Tuning an antibody against a mycobacterial pyruvyl transferase family protein

The starting design is an antibody Fv modelled against a polysaccharide pyruvyl transferase family protein from Mycobacteriaceae. Its heavy chain lies along a target loop and the flanking helices, while its light chain meets arginines on one helix. Every structure and outcome here comes from computation, with nothing measured at the bench.

Target sequence: MNLGFGDDLWGHDPKRLADEVAGAVKQLASHGYRFVGILMNPADRRWTETALRDVPHAPIVLPPDPGAAAQELARCSSAIVTRLHASVLASLSDTPVVSLEYQPKCRDFALAIDDEPALIRTNQVRGGAVADRVLDTIANASNIRARKRTAVARLKTRLGVEYADLARELGLAS

Starting design: VH: QVQLVESGGGLVKPGGSLRLSCAASGFTFGNYNMTWIRQAPGQGLEWVSYIAYNGAYTYYADSVKGRFTISRDNAKNSLFLQMNSLRVEDTAVYYCARFPAITGLDVWGQGTTVTVSS VL: DIQMTQSPSSLSASVGDRVTITCRASQSIDDYLNWYQQKPGKAPKLLIYAADKLQSGVPSRFSGSGSGTDFTLTISSLQPEDFATYYCQQDLGYPIVTFGQGTRLEIK

Modelled complex:
Amino acid sequence: MNLGFGDDLWGHDPKRLADEVAGAVKQLASHGYRFVGILMNPADRRWTETALRDVPHAPIVLPPDPGAAAQELARCSSAIVTRLHASVLASLSDTPVVSLEYQPKCRDFALAIDDEPALIRTNQVRGGAVADRVLDTIANASNIRARKRTAVARLKTRLGVEYADLARELGLAS
Amino acid sequence: QVQLVESGGGLVKPGGSLRLSCAASGFTFGNYNMTWIRQAPGQGLEWVSYIAYNGAYTYYADSVKGRFTISRDNAKNSLFLQMNSLRVEDTAVYYCARFPAITGLDVWGQGTTVTVSS
Amino acid sequence: DIQMTQSPSSLSASVGDRVTITCRASQSIDDYLNWYQQKPGKAPKLLIYAADKLQSGVPSRFSGSGSGTDFTLTISSLQPEDFATYYCQQDLGYPIVTFGQGTRLEIK
């Protein structure tokens, strides 16, 4: 799980968002799910710790490079993400995501890979809704993975230069 | 009954090697990032090395980088520190500790003593 | 590297005294500061994490305060079992951590 927050430009409270995700984590933990916090930016640590406060034994890791981060995401059954980079990395590994939309670029990416149902707008984020969406991604993982593979393949073909530039910027091999 | 127990310390000449072990019990070892901390005689605590819960990445203090290798075997609930090219300044008590990121180093072993001397 | 400096290096006090030990970081570490107690021949024991949060099983006479660069460990009424060496430790650099040099608390 990776939580990152920018400025409050888009009208949401980062503490409230982290608290709602903590509620989702608590609910999912009661179903026997395990968690790993994946930091892509050290600045995310505070909110990741807040979100995992009810599972204090969950490991939190800071992968040394984007390839290591992608491998960690690939081991997950599902991922709750807030940063575009995390959403891109998870989708390249076909990992189902629940994306908390606090930036328009997260929505643009979800639309581009035919994964709009992955989005929850930040003003609609509630712990129960996040938990339900995570459970849906796990229950429908095969369909989600297949759909994402097709959409990502088409995106690579249509937007080759832009995708190659983004992958280079993120340190990912094509 | 959470417990960590180190072993493998001893007397070794400069340039020699030792392999330290840390046996974990009473908790799910594979869920925890792990670390080695050392303490030279009469001195403070010094961080040595870290390994992620799944063994996928490691970090080392500059003073040991290239000489020490941390590893783990989650099936055997064991943490290891391979120490090569030992120097007199590596003389210390070596502790293993688990490292939940939300808290500090919450569980420590009793330590094992490494003495590097001619 | 984030350097941690403790004051004083050693301290003598009597049972019942209020004791304070300080720790200064070379740069802001927010509240990513932990305190440990070590008795002779024993491993360190975590007392305080996140600057002011008491670890489970630690007596309430221990407290921590501070943020940024300056931190304090306080023992409100010193007990015989509190004579030990105390270390602060930053983990803002997680997974890389550094410790203060220690403060030895002795019976007067």
């Amino acid at each position: 799980m990776n939580l990152g927050f920018g400025d409050d430009l888009w009208g949401h409270d980062p503490k409230r968002l982290a608290d709602e995700v903590a509620g989702a984590v608590k609910q999912l933990a009661s179903h026997g799910y395990r968690f790993v916090g994946i930091l892509m930016n050290p600045a995310d640590r505070r909110w990741t710790e807040t979100a995992l406060r009810d599972v204090p034994h969950a490991p939190i890791v800071l992968p040394p490079d984007p390839g290591a981060a992608a491998q960690e995401l690939a081991r997950c059954s599902s991922a709750i993400v807030t940063r575009l980079h995390a959403s891109v990395l998870a989708s390249l590994s076909d990992t189902p995501v629940v994306s908390l939309e606090y930036q328009p670029k997260c929505r643009d990416f979800a639309l581009a890979i035919d994964d709009e149902p992955a989005l929850i707008r930040t003003n609609q984020v509630r712990g129960g809704a996040v938990a339900d969406r995570v459970l849906d991604t796990i229950a429908n993982a095969s369909n989600i993975r297949a759909r994402k593979r097709t959409a990502v393949a088409r995106l690579k073909t249509r937007l080759g230069v832009e995708y190659a530039d983004l992958a280079r910027e993120l340190g990912l091999a094509s | 009954q959470v417990q960590l127990v180190e072993s493998g310390g001893g007397l070794v000449k400069p340039g020699g090697s030792l392999r330290l072990s840390c046996a974990a019990s009473g908790f799910t070892f594979g869920n925890y990032n792990m670390t080695w901390i050392r303490q030279a005689p009469g001195q403070g605590l010094e961080w040595v090395s870290y390994i992620a819960y799944n063994g996928a990445y490691t970090y080392y203090a500059d003073s040991v980088k290239g000489r020490f290798t941390i590893s783990r075997d989650n099936a055997k609930n064991s943490l290891f520190l391979q120490m090569n090219s030992l120097r007199v300044e590596d003389t210390a008590v070596y502790y293993c500790a688990r490292f939940p990121a939300i808290t500090g180093l919450d569980v420590w072993g009793q330590g094992t003593t490494v003495t590097v001397s001619s | 590297d984030i350097q941690m400096t403790q004051s004083p290096s050693s301290l003598s006090a009597s049972v019942g005294d209020r004791v304070t030990i300080t720790c200064r970081a070379s740069q802001s570490i927010d509240d990513y500061l932990n305190w440990y107690q070590q008795k002779p021949g024993k491993a360190p024991k975590l007392l305080i994490y996140a600057a002011d949060k008491l670890q489970s099983g630690v007596p309430s006479r221990f407290s921590g305060s501070g943020s940024g660069t300056d931190f304090t460990l306080t023992i409100s009424s010193l007990q015989p079992e509190d004579f030990a060496t105390y270390y602060c430790q930053q983990d803002l650099g997680y997974p890389i951590v550094t410790f203060g040099q220690g403060t030895r608390l002795e019976i007067k």

Numbering is sequential along each chain, and antibody residues are marked heavy or light. Heavy Y53 and Y57 rest on the target's valine- and proline-rich surface around V61 and hydrogen-bond to target E72. Heavy N33 and Y59 hydrogen-bond to the target loop's backbone. Light D31 and D91 form salt bridges with target R46 and R45, respectively. Each variant is built from, and compared with, the template: the best design so far.

Can heavy Y53H + heavy Y57L + light Y32L out-bind the template? Result: No, it is predicted to fall far short. The heavy tyrosines lie against target V61 and E72, and the light one against target R45 and R46. Smaller replacements may cover these surfaces poorly, but the variant cannot be placed reliably enough to tell.

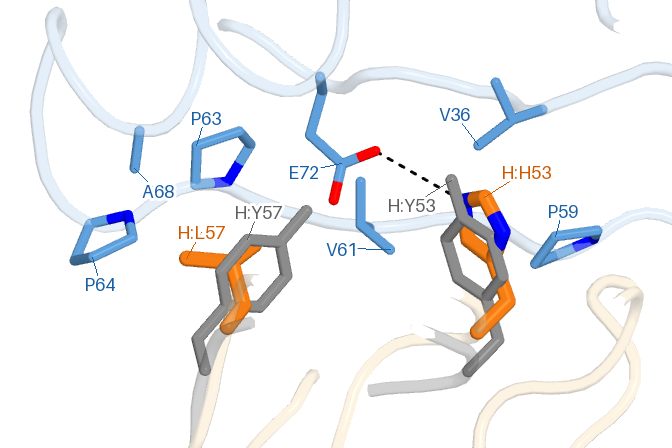
Heavy Y57L and Y53H are shown near target V36, V61 and E72, with old side chains gray, new ones orange and target residues blue. Here and below, any dashes link polar atoms that lie close in one sampled model; the description keeps to bonds found in a majority of the models.

Is heavy N33W + heavy Y57V + light D91P worth pursuing? Result: No, its predicted binding is far worse. Its position on the target is uncertain. Proline cannot keep the salt bridge to target R45, valine offers less surface to target P63 and P64, and tryptophan may crowd the spot where heavy N33 bonds to target I60.

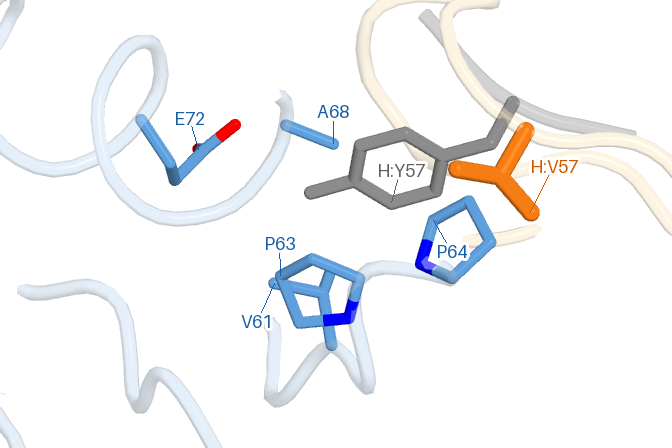
Heavy Y57V is overlaid on the template's pose beside target V61, P63, P64 and E72.

Up, down or flat: where does binding go after heavy Y57F + heavy I102R? Result: Up, in the prediction, and this variant becomes the template. Heavy F57 gives up the hydrogen bond to target E72 but keeps most of its packing and adds target L62. Where heavy I102 simply leans on target E49, arginine also reaches target P56 and I60 and hydrogen-bonds to the target backbone at L52, V55, P56 and A58. Its branched tip suits exposed carbonyls and plausibly drives the gain, though neither mutation is tested alone.

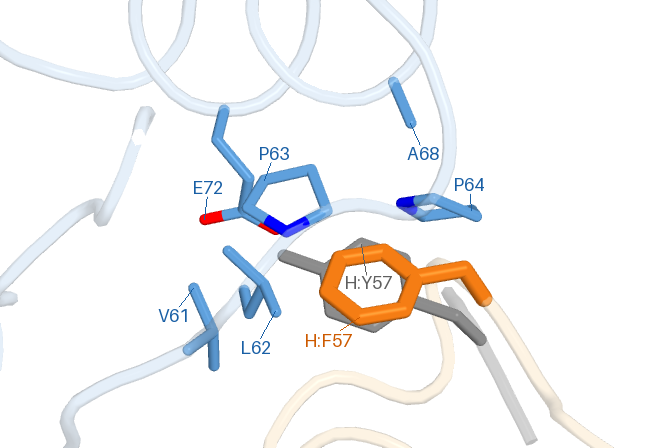
Heavy Y57F is shown with target V61, L62, P63, P64 and E72.

Should heavy N33D + light D91E + light Y94D go into affinity maturation? Result: No; the set is predicted to undermine binding severely. In the template, heavy N33 bonds to target I60's backbone, and both light residues hold target R45. No dependable pose emerges, but extra negative charge seems a poor substitute for that fit, even beside an arginine.

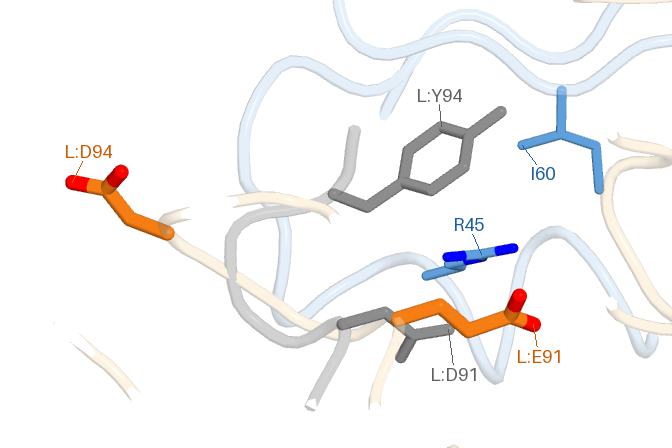
Light D91E and Y94D are shown with target R45 and I60.

Can heavy N31G + heavy A52L + light Y32R beat the template? Result: No, modelled binding drops sharply. Heavy N31 and A52 only graze the target, whereas light Y32 lies against target R45 and R46. An arginine there could be repelled, or leucine could crowd the interface; the pose is too uncertain to decide.

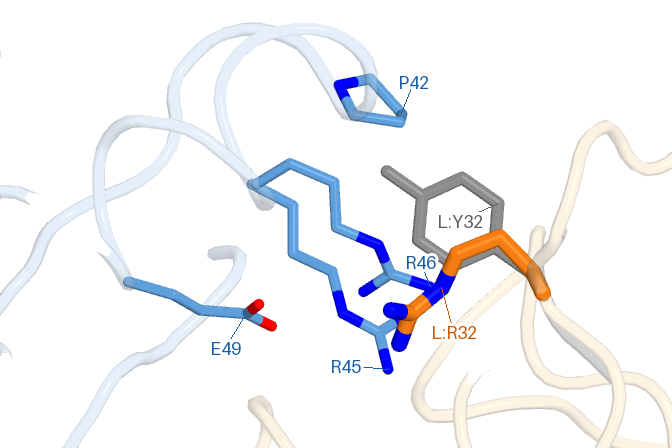
Light Y32R is overlaid on the template's pose near target R45, R46 and E49.

Is heavy F57N + heavy A101G + heavy R102K worth following up? Result: No, it is predicted to bind much worse. Heavy N57 gains a hydrogen bond to target E72 but loses packing on target V61 and L62. Heavy G101 hardly reaches the target, and heavy K102 keeps backbone bonding only at target L52. New light-chain hydrogen bonds apparently do not compensate.

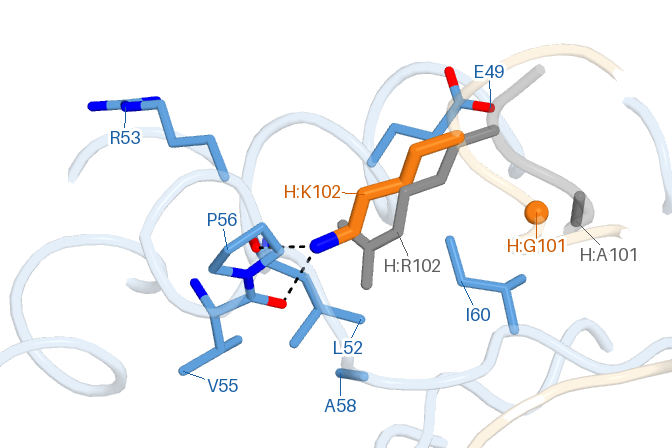
Heavy R102K and A101G are shown with target L52, V55, P56, A58 and I60.

Does binding rise, fall or hold after heavy A56G + light L92I + light V97T? Result: It is predicted to rise, and all three mutations join the template. Heavy position 56 skims target E72 and R75 before and after, light position 92 trades a faint touch on target P42 for one on R45, and light position 97 has no lasting contact. These contacts do not explain the gain.

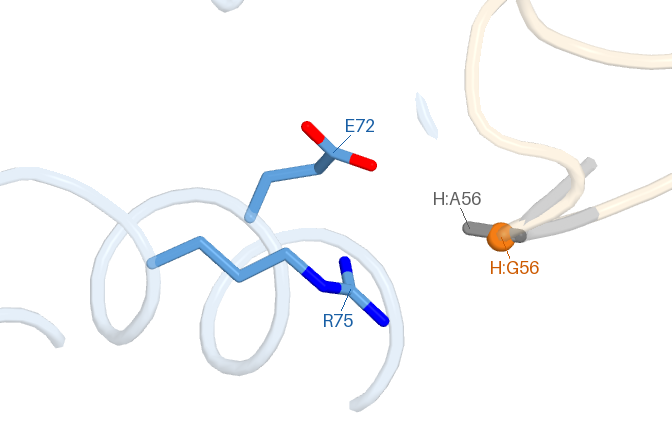
Heavy A56G is shown with target E72 and R75.

Does heavy Y59F + heavy R102K + light D91N belong in affinity maturation? Result: No; predicted binding weakens. Heavy F59 still rests on target P64 but lacks the hydroxyl that bonds to target L62. Heavy K102 loses arginine's backbone bonds and lies against target E49, while neutral light N91 loses the salt bridge to target R45. Each conservative-looking swap removes a polar interaction.

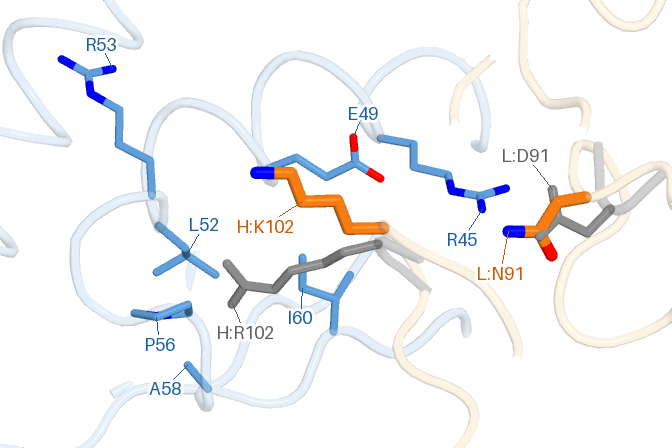
Heavy R102K and light D91N are shown with target R45, E49, L52 and A58.

Can heavy Y53I + heavy A101E + heavy R102V out-bind the template? Result: No, it is computed to fall far behind. Although no trustworthy pose is available, isoleucine cannot reproduce heavy Y53's bond to target E72, nor valine heavy R102's bonds to the loop. Glutamate may also fit badly where heavy A101 meets target I60.

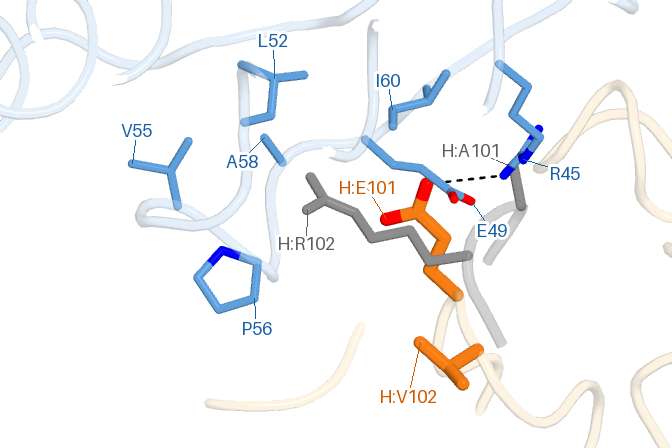
Heavy R102V and A101E are shown with target R45, E49, P56 and I60.

Is heavy N31S + heavy A101G worth pursuing? Result: No, it is expected to bind worse. Heavy S31 stays peripheral, like the asparagine. Heavy G101 keeps its backbone hydrogen bond to target R45 but loses packing against target I60, suggesting that alanine's methyl group matters.

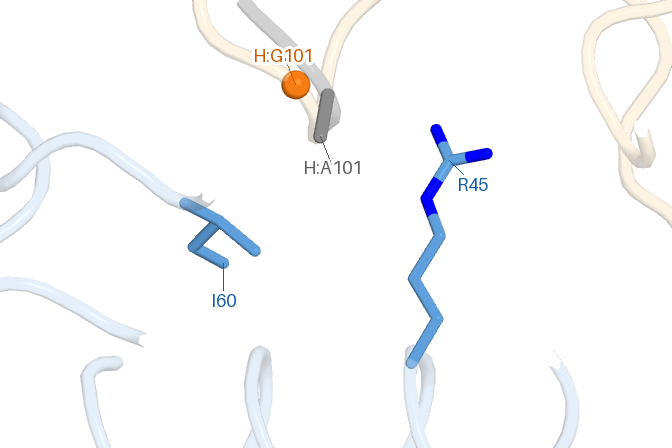
Heavy A101G is shown with target R45 and I60.

Up, down or flat after heavy Y53S + light Y32D + light I92P? Result: Predicted binding goes far down. The mutations remove rings that cover target V36, P59 and V61 on one side and target R45 and R46 on the other, and proline may distort its light-chain loop. With the pose unresolved, these causes remain guesses.

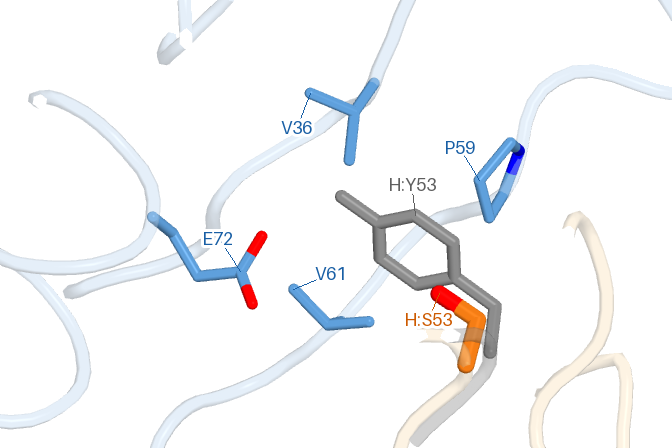
Heavy Y53S is overlaid on the template's pose near target V36, P59, V61 and E72.

Should heavy F57M + heavy Y59F + heavy A101W go forward? Result: No; modelled binding suffers badly. The variant has no reliable placement. Tryptophan may be too bulky for alanine's place by target I60, and the ring over target P63 and the hydroxyl bonding to target L62 are also gone.

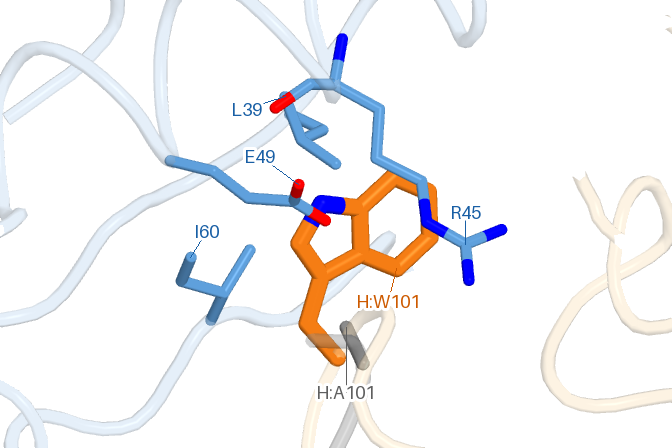
Heavy A101W is overlaid on the template's pose near target L39, R45, E49 and I60.

Can heavy A101G + light Y94F outdo the template? Result: No, its predicted binding falls short. Light F94 extends its packing from target R45 to I60, V61 and L62, but heavy G101 again loses hold of target I60. The recurring loss points toward the glycine, without isolating it.

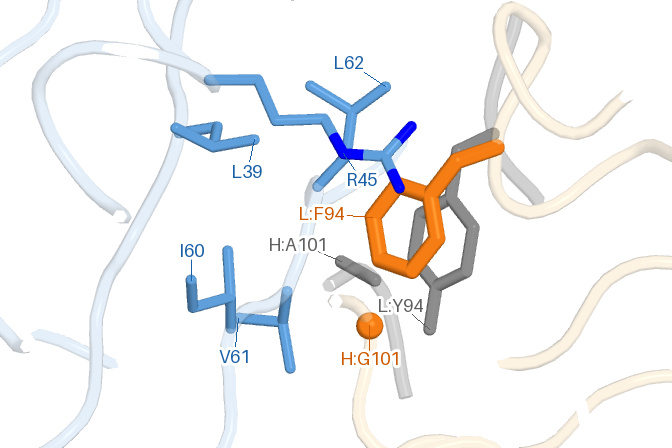
Light Y94F and heavy A101G are shown with target R45, I60, V61 and L62.

Is heavy F57M + heavy A101E worth taking further? Result: No, it is predicted to bind far worse. The antibody shifts: heavy M57 leaves target P63 and P64 for V36 and P59, and heavy E101 bonds to target I60's backbone instead of R45. Heavy Y32 and N33 lose their hydrogen bonds, so the new contacts seem to cost a better arrangement.

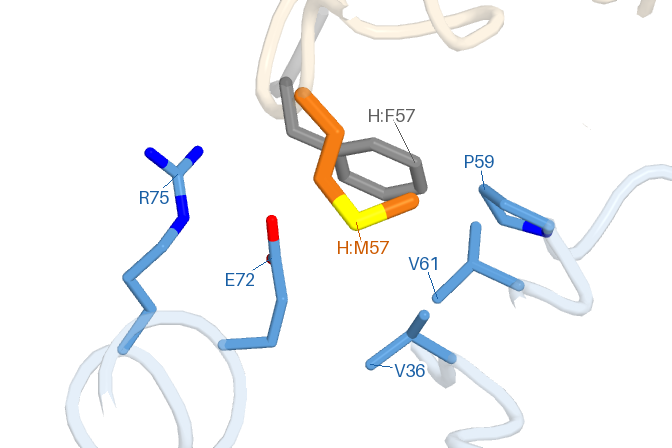
Heavy F57M is shown near target V36, P59, V61 and E72, with the template overlaid on the variant's pose.

The best design carries heavy A56G + heavy Y57F + heavy I102R + light L92I + light V97T. Its interface is confidently modelled, and it is predicted to bind far better than the start.

Final design: VH: QVQLVESGGGLVKPGGSLRLSCAASGFTFGNYNMTWIRQAPGQGLEWVSYIAYNGGFTYYADSVKGRFTISRDNAKNSLFLQMNSLRVEDTAVYYCARFPARTGLDVWGQGTTVTVSS VL: DIQMTQSPSSLSASVGDRVTITCRASQSIDDYLNWYQQKPGKAPKLLIYAADKLQSGVPSRFSGSGSGTDFTLTISSLQPEDFATYYCQQDIGYPITTFGQGTRLEIK

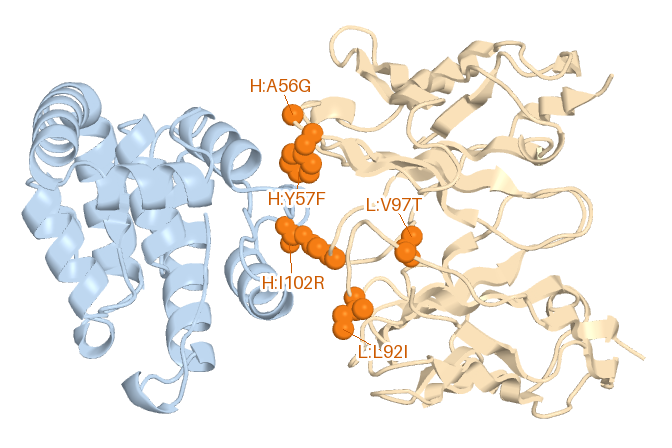
The final complex shows the target in pale blue, the antibody in pale orange and the mutated side chains as orange spheres.

The predictions favor a binder that grips the target loop's backbone, through arginine at heavy 102, asparagine at heavy 33 and tyrosine at heavy 59. They favor aromatic rings at heavy 53 and 57 over the target's valines and prolines, and alanine at heavy 101 against target I60. Heavy Y32 and N54 supply hydrogen bonds to target H57 and E72, while target R45 and R46 are best met by aspartates at light 31 and 91 and aromatic rings at light 32 and 94. Because mutations come in groups, each preference is an inference, but the predictions argue against shrinking those rings, replacing heavy R102 even with lysine, altering light D91, or making heavy A101 either smaller or larger.